# A minibinder for a Roseateles toxinivorans acetyltransferase

The target is a GNAT family acetyltransferase from Roseateles toxinivorans.

Target sequence: MQIRRASASDLPPFVALQLAGWRLAYRDLLPASLLGPQLEQEKKAFWALRFAQQTENQLLAVVSEGGKCLGLVCAFRAAPVDGGCYIEHIYVAPEAHRRGLGRELMSYAVR

Starting binder sequence: GLIFEDVSIYVRPSPSGKGRDYILYIPSSAKDGKLVDKVFKSKGIPDSIVRELKEYKLSNGYIVELVDVSDEEVERILDAFLDYI

Predicted complex (target, then binder):
């Protein structure tokens, strides 16, 4: 189990993971047209921007096990306003829930 | 289109110096406000760290402000959050 900064090669497997989780969780709550190819394109576009924007103040990290992506954190450090950290997204795959991965990702982001 | 967001969290050192503050943005319909409160209580999150639960415009969900959160309490908050989302 390793947490590390994301690389461009992490983008496709993470988007696939998130889409699978969304489709499973919301299959009965949303119209099928909202869970189709347009959702996939919107997710790819959103994350492609985040994966491209790796600066001193922006952290994008993944947690993996045996080469399989299990989650991600996207965080921004506030400027010197109050020393805070804005965690824009923290996502853990449903099959990996209740293993403390969300806490590990948050701890990694706030260091 | 309709966008489903993961939870947004702002974490900062507490002004009191005793721990960290967490500001949670929970995207929801307005119908879930009472459920959020019940889930936090069911996970043993003390009322003493809950400063504010505000409903923003119905489409924006809720903001929960937690103050002076210890490292031990973080795990319960994340558990409650993951169970809700």
């Amino acid at each position: 189990m390793q947490i590390r900064r994301a690389s461009a090669s992490d983008l496709p497997p993470f988007v696939a993971l998130q889409l699978a989780g969304w489709r499973l969780a919301y299959r009965d709550l949303l119209p099928a047209s909202l869970l189709g190819p347009q959702l996939e394109q919107e997710k790819k576009a959103f994350w492609a921007l985040r994966f491209a924007q790796q600066t001193e103040n922006q952290l994008l990290a993944v947690v993996s096990e045996g080469g399989k992506c299990l989650g991600l954190v996207c965080a921004f450090r506030a400027a010197p306003v109050d020393g805070g950290c804005y965690i824009e997204h923290i996502y853990v795959a449903p099959e990996a829930h209740r293993r403390g991965l969300g806490r590990e990702l948050m701890s990694y982001a706030v260091r | 289109g309709l966008i489903f967001e993961d939870v947004s969290i702002y974490v900062r050192p507490s002004p009191s110096g005793k721990g960290r503050d967490y500001i949670l943005y929970i995207p929801s319909s307005a119908k879930d406000g009472k459920l959020v409160d019940k889930v936090f209580k069911s996970k043993g999150i003390p009322d003493s760290i809950v400063r504010e639960l505000k409903e923003y415009k119905l489409s924006n969900g809720y903001i929960v402000e937690l103050v002076d959160v210890s490292d031990e309490e973080v795990e319960r908050i994340l558990d409650a959050f993951l169970d809700y989302i």

All structures and outcomes here are predictions from models, and none has been checked by experiment.

## The binder's first strand and its surroundings

The first candidate has alanine in place of Ser8 and serine in place of Tyr10, both on the binder's first strand. It ranks lower than the parent sequence, here the starting design. Neither has a reliable placement on the target, so no contact explains the difference.

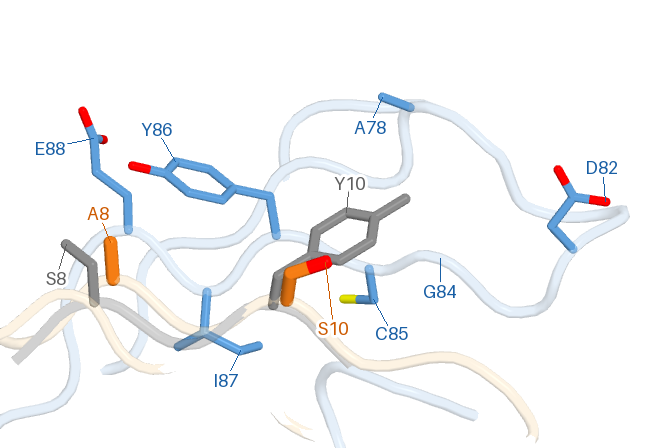
Alanine for Ser8 and serine for Tyr10 near target Cys85, Tyr86 and Ile87, with old side chains gray, new ones orange and target residues blue. These views use one predicted model apiece and draw its polar contacts as dashes; the description keeps to bonds found in a majority of the models.

Threonine in place of Asp6, in a binder loop, with glutamate in place of Arg12, on the first strand, is expected to hurt. One charge is removed and another reversed, but the binding mode remains undefined.

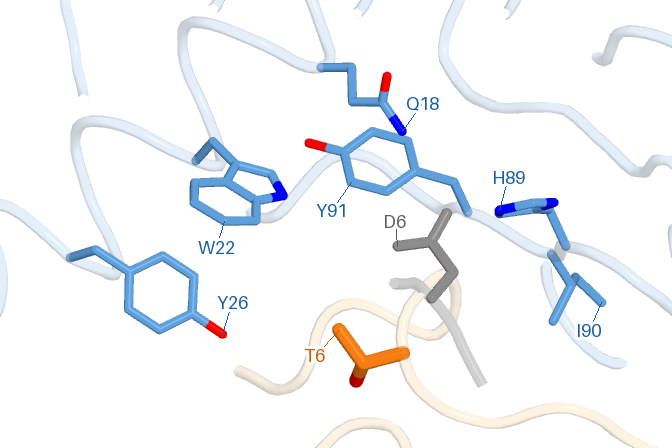
Threonine for Asp6, with target Gln18, Trp22 and His89.

With glutamate in place of Asp6 and serine in place of the second strand's Tyr22, predicted affinity decreases. The acid grows longer and an aromatic ring disappears. Again, there are no trustworthy contacts to compare.

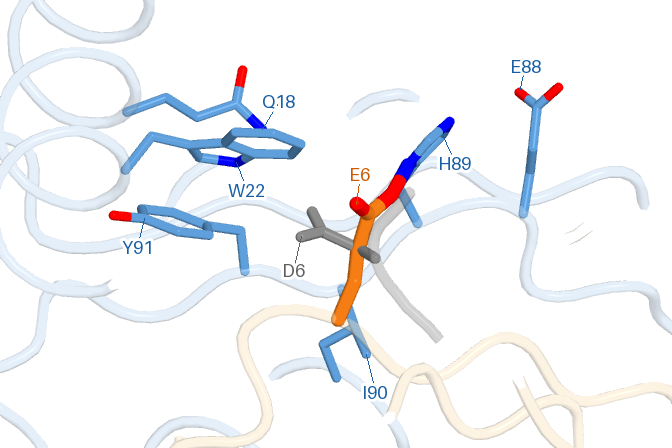
Glutamate for Asp6, with target Gln18, Trp22 and His89.

The next candidate has glutamate in place of Asp37 on the third strand, arginine in place of Leu58 on the first helix, and glutamate in place of Arg76 on the second helix. It is predicted to bind more tightly and becomes the parent sequence. A defined binding mode emerges, yet none of the new side chains steadily touches the target. They may act through the binder's fold or surface charge, and their contributions cannot be separated.

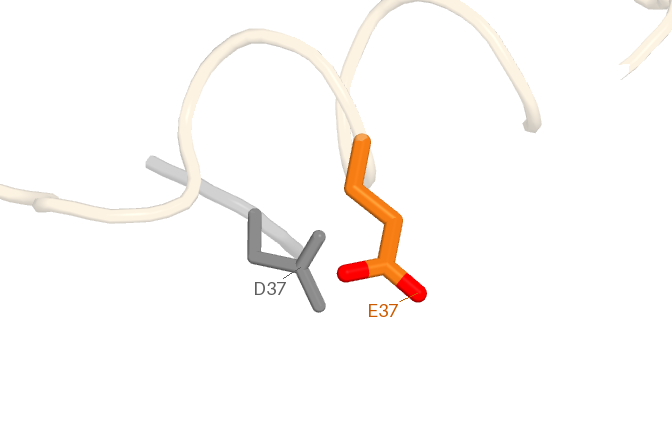
Glutamate for Asp37, with no target residue close enough to draw.

Combining glutamate in place of Asp6, threonine in place of Ile9 and isoleucine in place of Arg20 is predicted to destabilize the complex greatly. In the parent sequence, Ile9 forms a backbone hydrogen bond with target Ile87 and packs against that residue and Met106. Asp6 only grazes target Gln18 and His89, and Arg20 brushes target Val110. The candidate loses its defined placement. Threonine can still pair through its backbone, but its smaller, polar side chain probably suits the hydrophobic patch poorly, though the other substitutions may contribute.

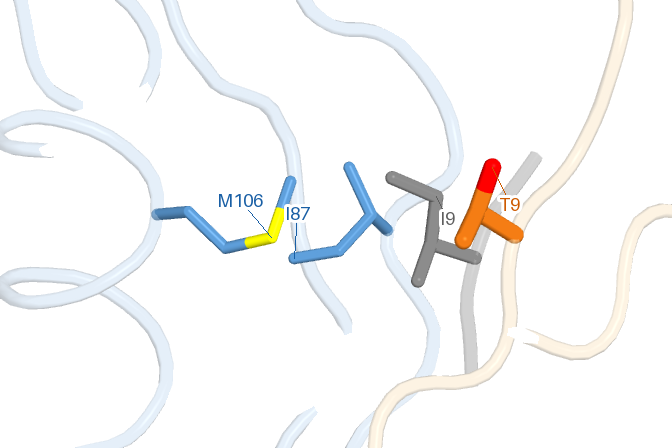
Threonine for Ile9, with target Ile87 and Met106.

Asparagine in place of Gly1, valine in place of Leu2 and methionine in place of Arg12 together rank much lower. The first two positions make no lasting target contact, whereas Arg12 forms a salt bridge with Asp82 in a target loop. Uncharged methionine cannot do that, which may help explain why this candidate has no settled position.

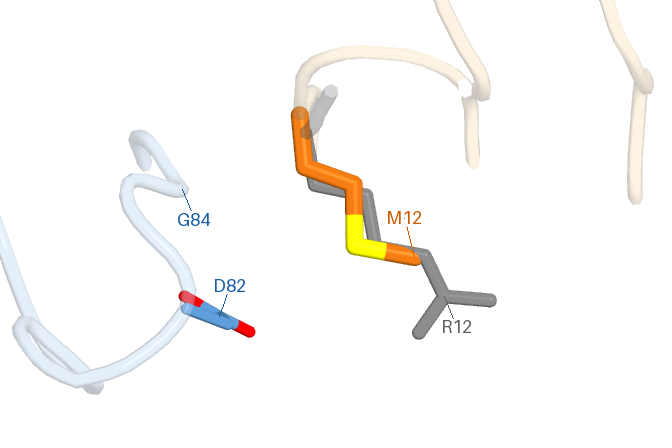
Methionine for Arg12, with target Asp82 and Gly84.

## The binder's N-terminus, second strand and second helix

A candidate with tyrosine in place of Gly1 and phenylalanine in place of Leu2 is predicted to bind more weakly. The original residues have no steady hold on the target, so lost contacts at these positions cannot explain why the placement becomes uncertain.

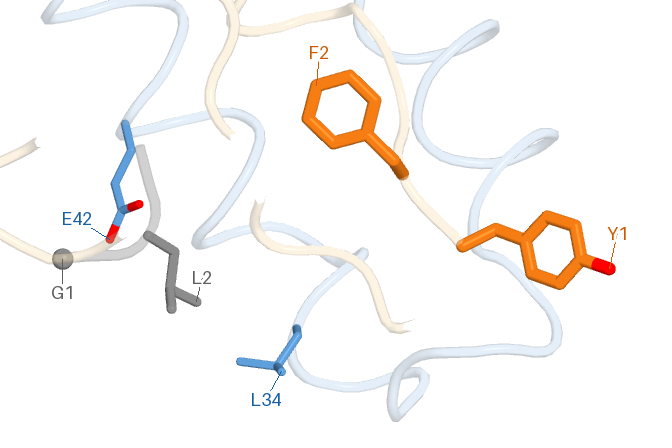
Tyrosine for Gly1 and phenylalanine for Leu2, overlaid on the parent sequence's pose, with target Leu34 and Glu42.

With arginine in place of Gly1, isoleucine in place of Tyr25 and asparagine in place of Asp79, predicted affinity decreases sharply. Tyr25, on the second strand, rests against target Tyr86, while Asp79, on the second helix, just reaches target Gly100. The candidate has no dependable binding mode. Losing the ring or the negative charge could matter, but neither is tested alone.

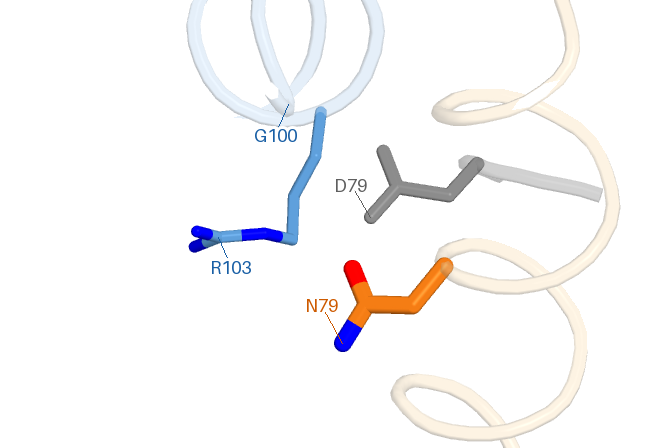
Asparagine for Asp79, with target Gly100 and Arg103.

Phenylalanine in place of Tyr25, together with aspartate in place of Glu37, is expected to hurt badly. The ring that meets target Tyr86 loses only its hydroxyl, and Glu37 has no steady partner on the target. These contacts hardly explain why the defined placement disappears, so this parent sequence may be only marginally settled.

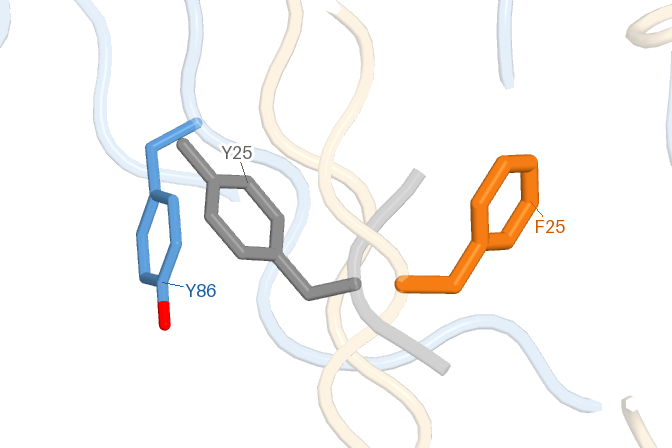
Phenylalanine for Tyr25, with target Tyr86.

Next come tryptophan in place of Leu2, phenylalanine in place of Tyr10 and asparagine in place of Asp79. The candidate ranks far lower. Binder Tyr10 lies against target Ala79, Asp82, Gly84, Cys85 and Tyr86, and hydrogen-bonds to Asp82. Phenylalanine lacks the hydroxyl that probably makes that bond, one possible reason the binding mode becomes unclear. The neutralized Asp79 is another.

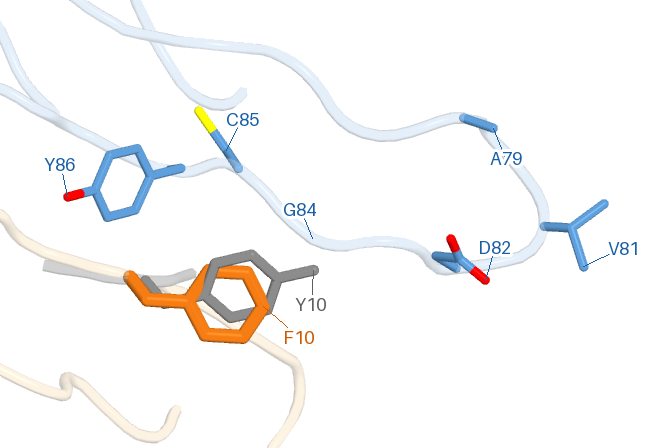
Phenylalanine for Tyr10, with target Asp82, Cys85 and Tyr86.

Aspartate in place of Arg20, phenylalanine in place of Tyr25 and glutamate in place of Asp79 are together predicted to destabilize the complex. Arg20 and Asp79 touch the target only lightly, and a ring remains where Tyr25 met target Tyr86. The candidate cannot be placed reliably, and the old contacts single out no cause.

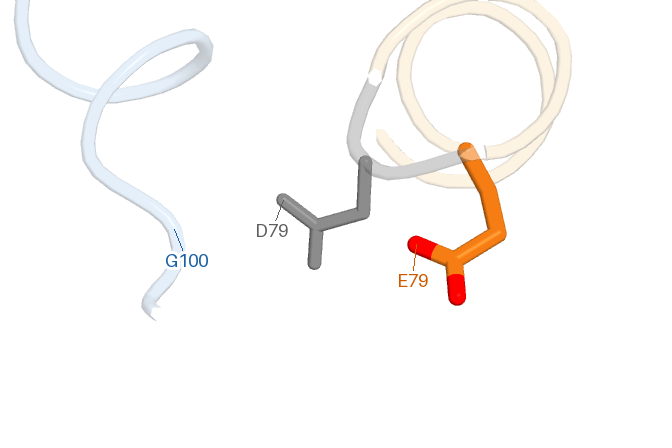
Glutamate for Asp79, overlaid on the parent sequence's pose, with target Gly100.

A candidate carrying arginine in place of Tyr22, isoleucine in place of Leu82 and leucine in place of Ile85 is predicted to bind much more weakly. Binder Leu82 sits against target Gly102, the terminal Ile85 skims target Ile90 and His97, and Tyr22 grazes target Met106. No clear binding mode survives. Arginine may bring charge too near a nonpolar surface, while swapping leucine and isoleucine moves their branch points and could disturb the fit.

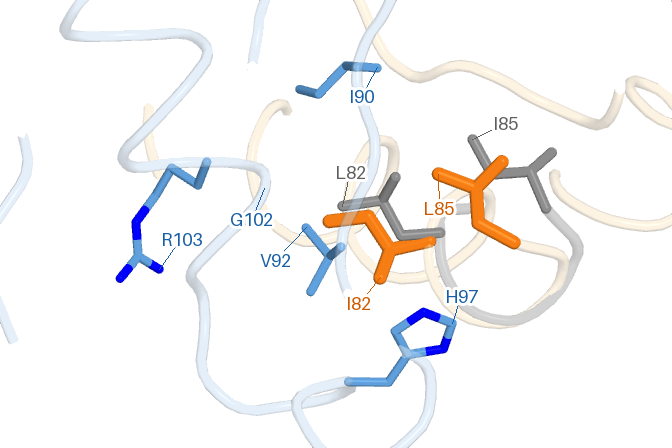
Isoleucine for Leu82 and leucine for Ile85, overlaid on the parent sequence's pose, with target Ile90, His97 and Gly102.

## The binder's first helix and N-terminal loop

With valine in place of Lys54 and glutamine in place of Asn60, both on the first helix, predicted affinity increases greatly, and this candidate becomes the parent sequence. Neither old residue steadily contacts the target. Val54 does not either, and the longer Gln60 only brushes target Phe46.

The larger change is that the binder shifts. Its Glu5 now packs against target Gly21, Ala25 and Tyr91. In exchange, binder Phe4 leaves target Trp22, Ser8 loses its hydrogen bond to target Tyr86, and Tyr10 leaves target Ala79. The benefit probably comes from this reseating, though neither substitution can be credited alone.

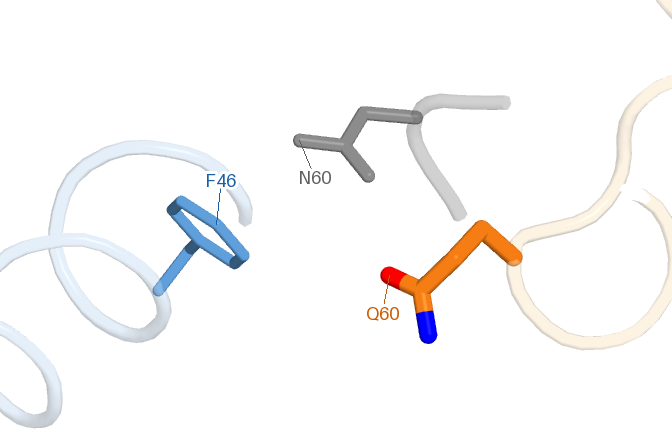
Glutamine for Asn60, with the old binder overlaid on the new pose beside target Phe46.

Glycine in place of Glu5, with asparagine in place of Gln60, is expected to hurt severely. Glu5 packs against target Gly21, Ala25, Tyr26 and Tyr91, with a backbone hydrogen bond to Tyr26. Glycine removes the side chain and may loosen the loop, while shorter asparagine may fall short of target Phe46. The candidate has no dependable placement.

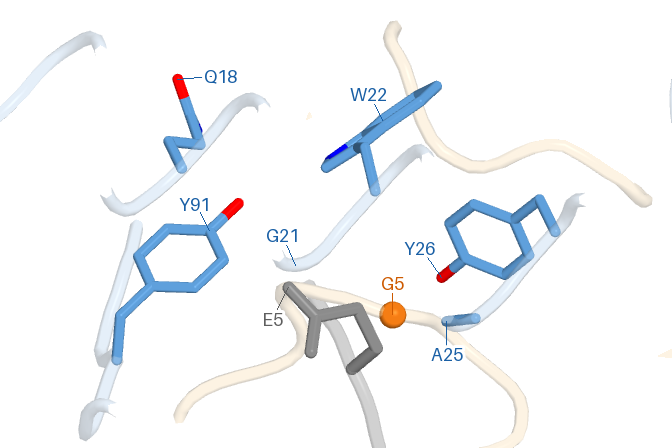
Glycine for Glu5, overlaid on the parent sequence's pose, with target Gly21, Ala25, Tyr26 and Tyr91.

Phenylalanine in place of Tyr25 and aspartate in place of Glu37 now return on the new parent sequence, and predicted affinity is essentially unchanged. Either ring just touches target Tyr86, and neither acid holds a target contact, so the parent sequence is kept. The same pair was very costly earlier, which shows that a substitution's effect depends on its background.

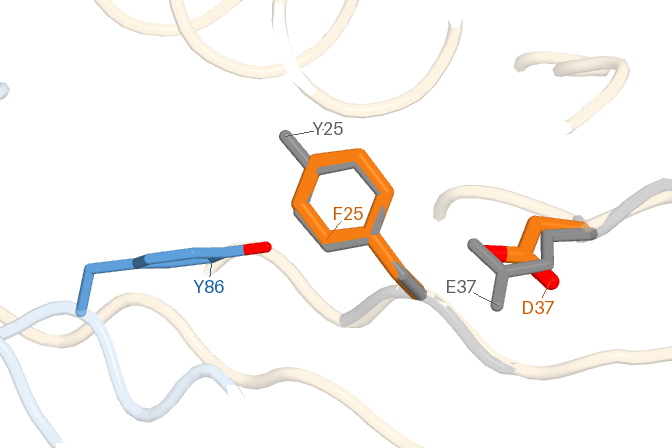
Phenylalanine for Tyr25 and aspartate for Glu37, with target Tyr86.

Threonine in place of Ser28 on the second strand, with lysine in place of Arg51 and asparagine in place of Gln60 on the first helix, ranks much lower. Positions 28 and 51 have no steady target contact before or after, and Asn60 loses the light touch on target Phe46. The binder shifts, gaining packing from its Tyr10, Glu75 and Leu82 to target Asp82, Arg103 and Gly102, respectively, but Glu5 comes away from target Gly21, Ala25 and Tyr26. Both candidates that restore Asn60 fare poorly, suggesting that glutamine supports the favored seating, although both also carry other substitutions.

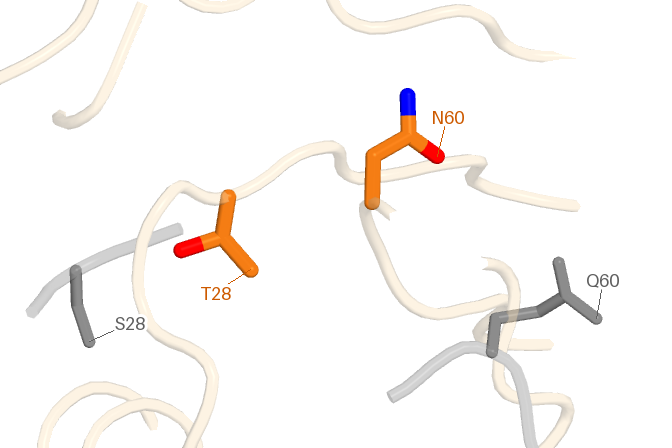
Asparagine for Gln60 and threonine for Ser28, with the old binder overlaid on the new pose and no target residue close enough to draw.

## The whole interface

The best design is the candidate that introduced Val54 and Gln60, carrying forward Glu37, Arg58 and Glu76. It ranks far above the start, and its interface is predicted with confidence.

Final sequence: GLIFEDVSIYVRPSPSGKGRDYILYIPSSAKDGKLVEKVFKSKGIPDSIVRELVEYKRSQGYIVELVDVSDEEVEEILDAFLDYI

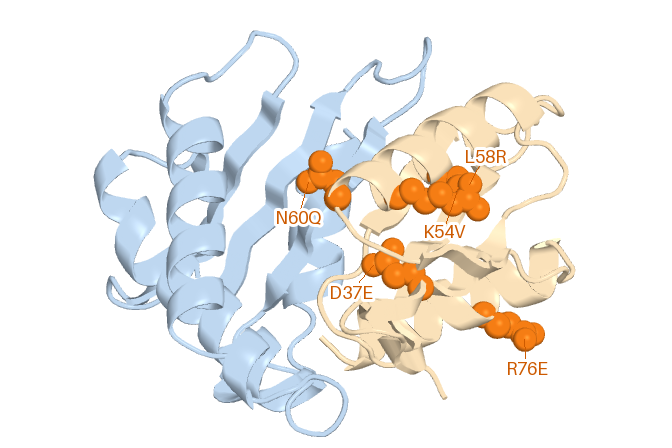
The final complex, with the target pale blue, the binder pale orange and side chains that differ from the start as orange spheres.

The predictions favor a binder that pairs with the target's exposed strand. Binder Ile9 and Val11 form backbone hydrogen bonds with target Ile87 and Cys85, and their hydrophobic side chains reach target Met106 and Val110. Between them, aromatic Tyr10 covers target Pro80 and Gly84 through Tyr86.

The favored N-terminal loop has a side chain long enough to lie across target Gly21, Ala25, Tyr26 and Tyr91, as Glu5 does, while Asp6 hydrogen-bonds to target His89. On the binder's first helix, nonpolar Ile49 and Leu53 meet target Val81 and Pro80, and Tyr56 hydrogen-bonds to target Arg50 and Glu88. Toward the C-terminus, the binder's hydrophobic Leu78, Phe81, Leu82 and Ile85 cover target Ile90, Val92 and Met106, and its acidic Asp79 and Asp83 form salt bridges with target Arg103. Several of these positions were never varied, so their roles rest on the modelled structure alone.

With the caution that substitutions always came in groups, the predictions argue against a polar residue at binder position 9, removing the side chain at 5, losing the hydroxyl at 10, neutralizing 79, reshaping 82 and 85, or shortening Gln60. They also favor attention to residues outside the interface, since both gains came from positions with little or no direct contact.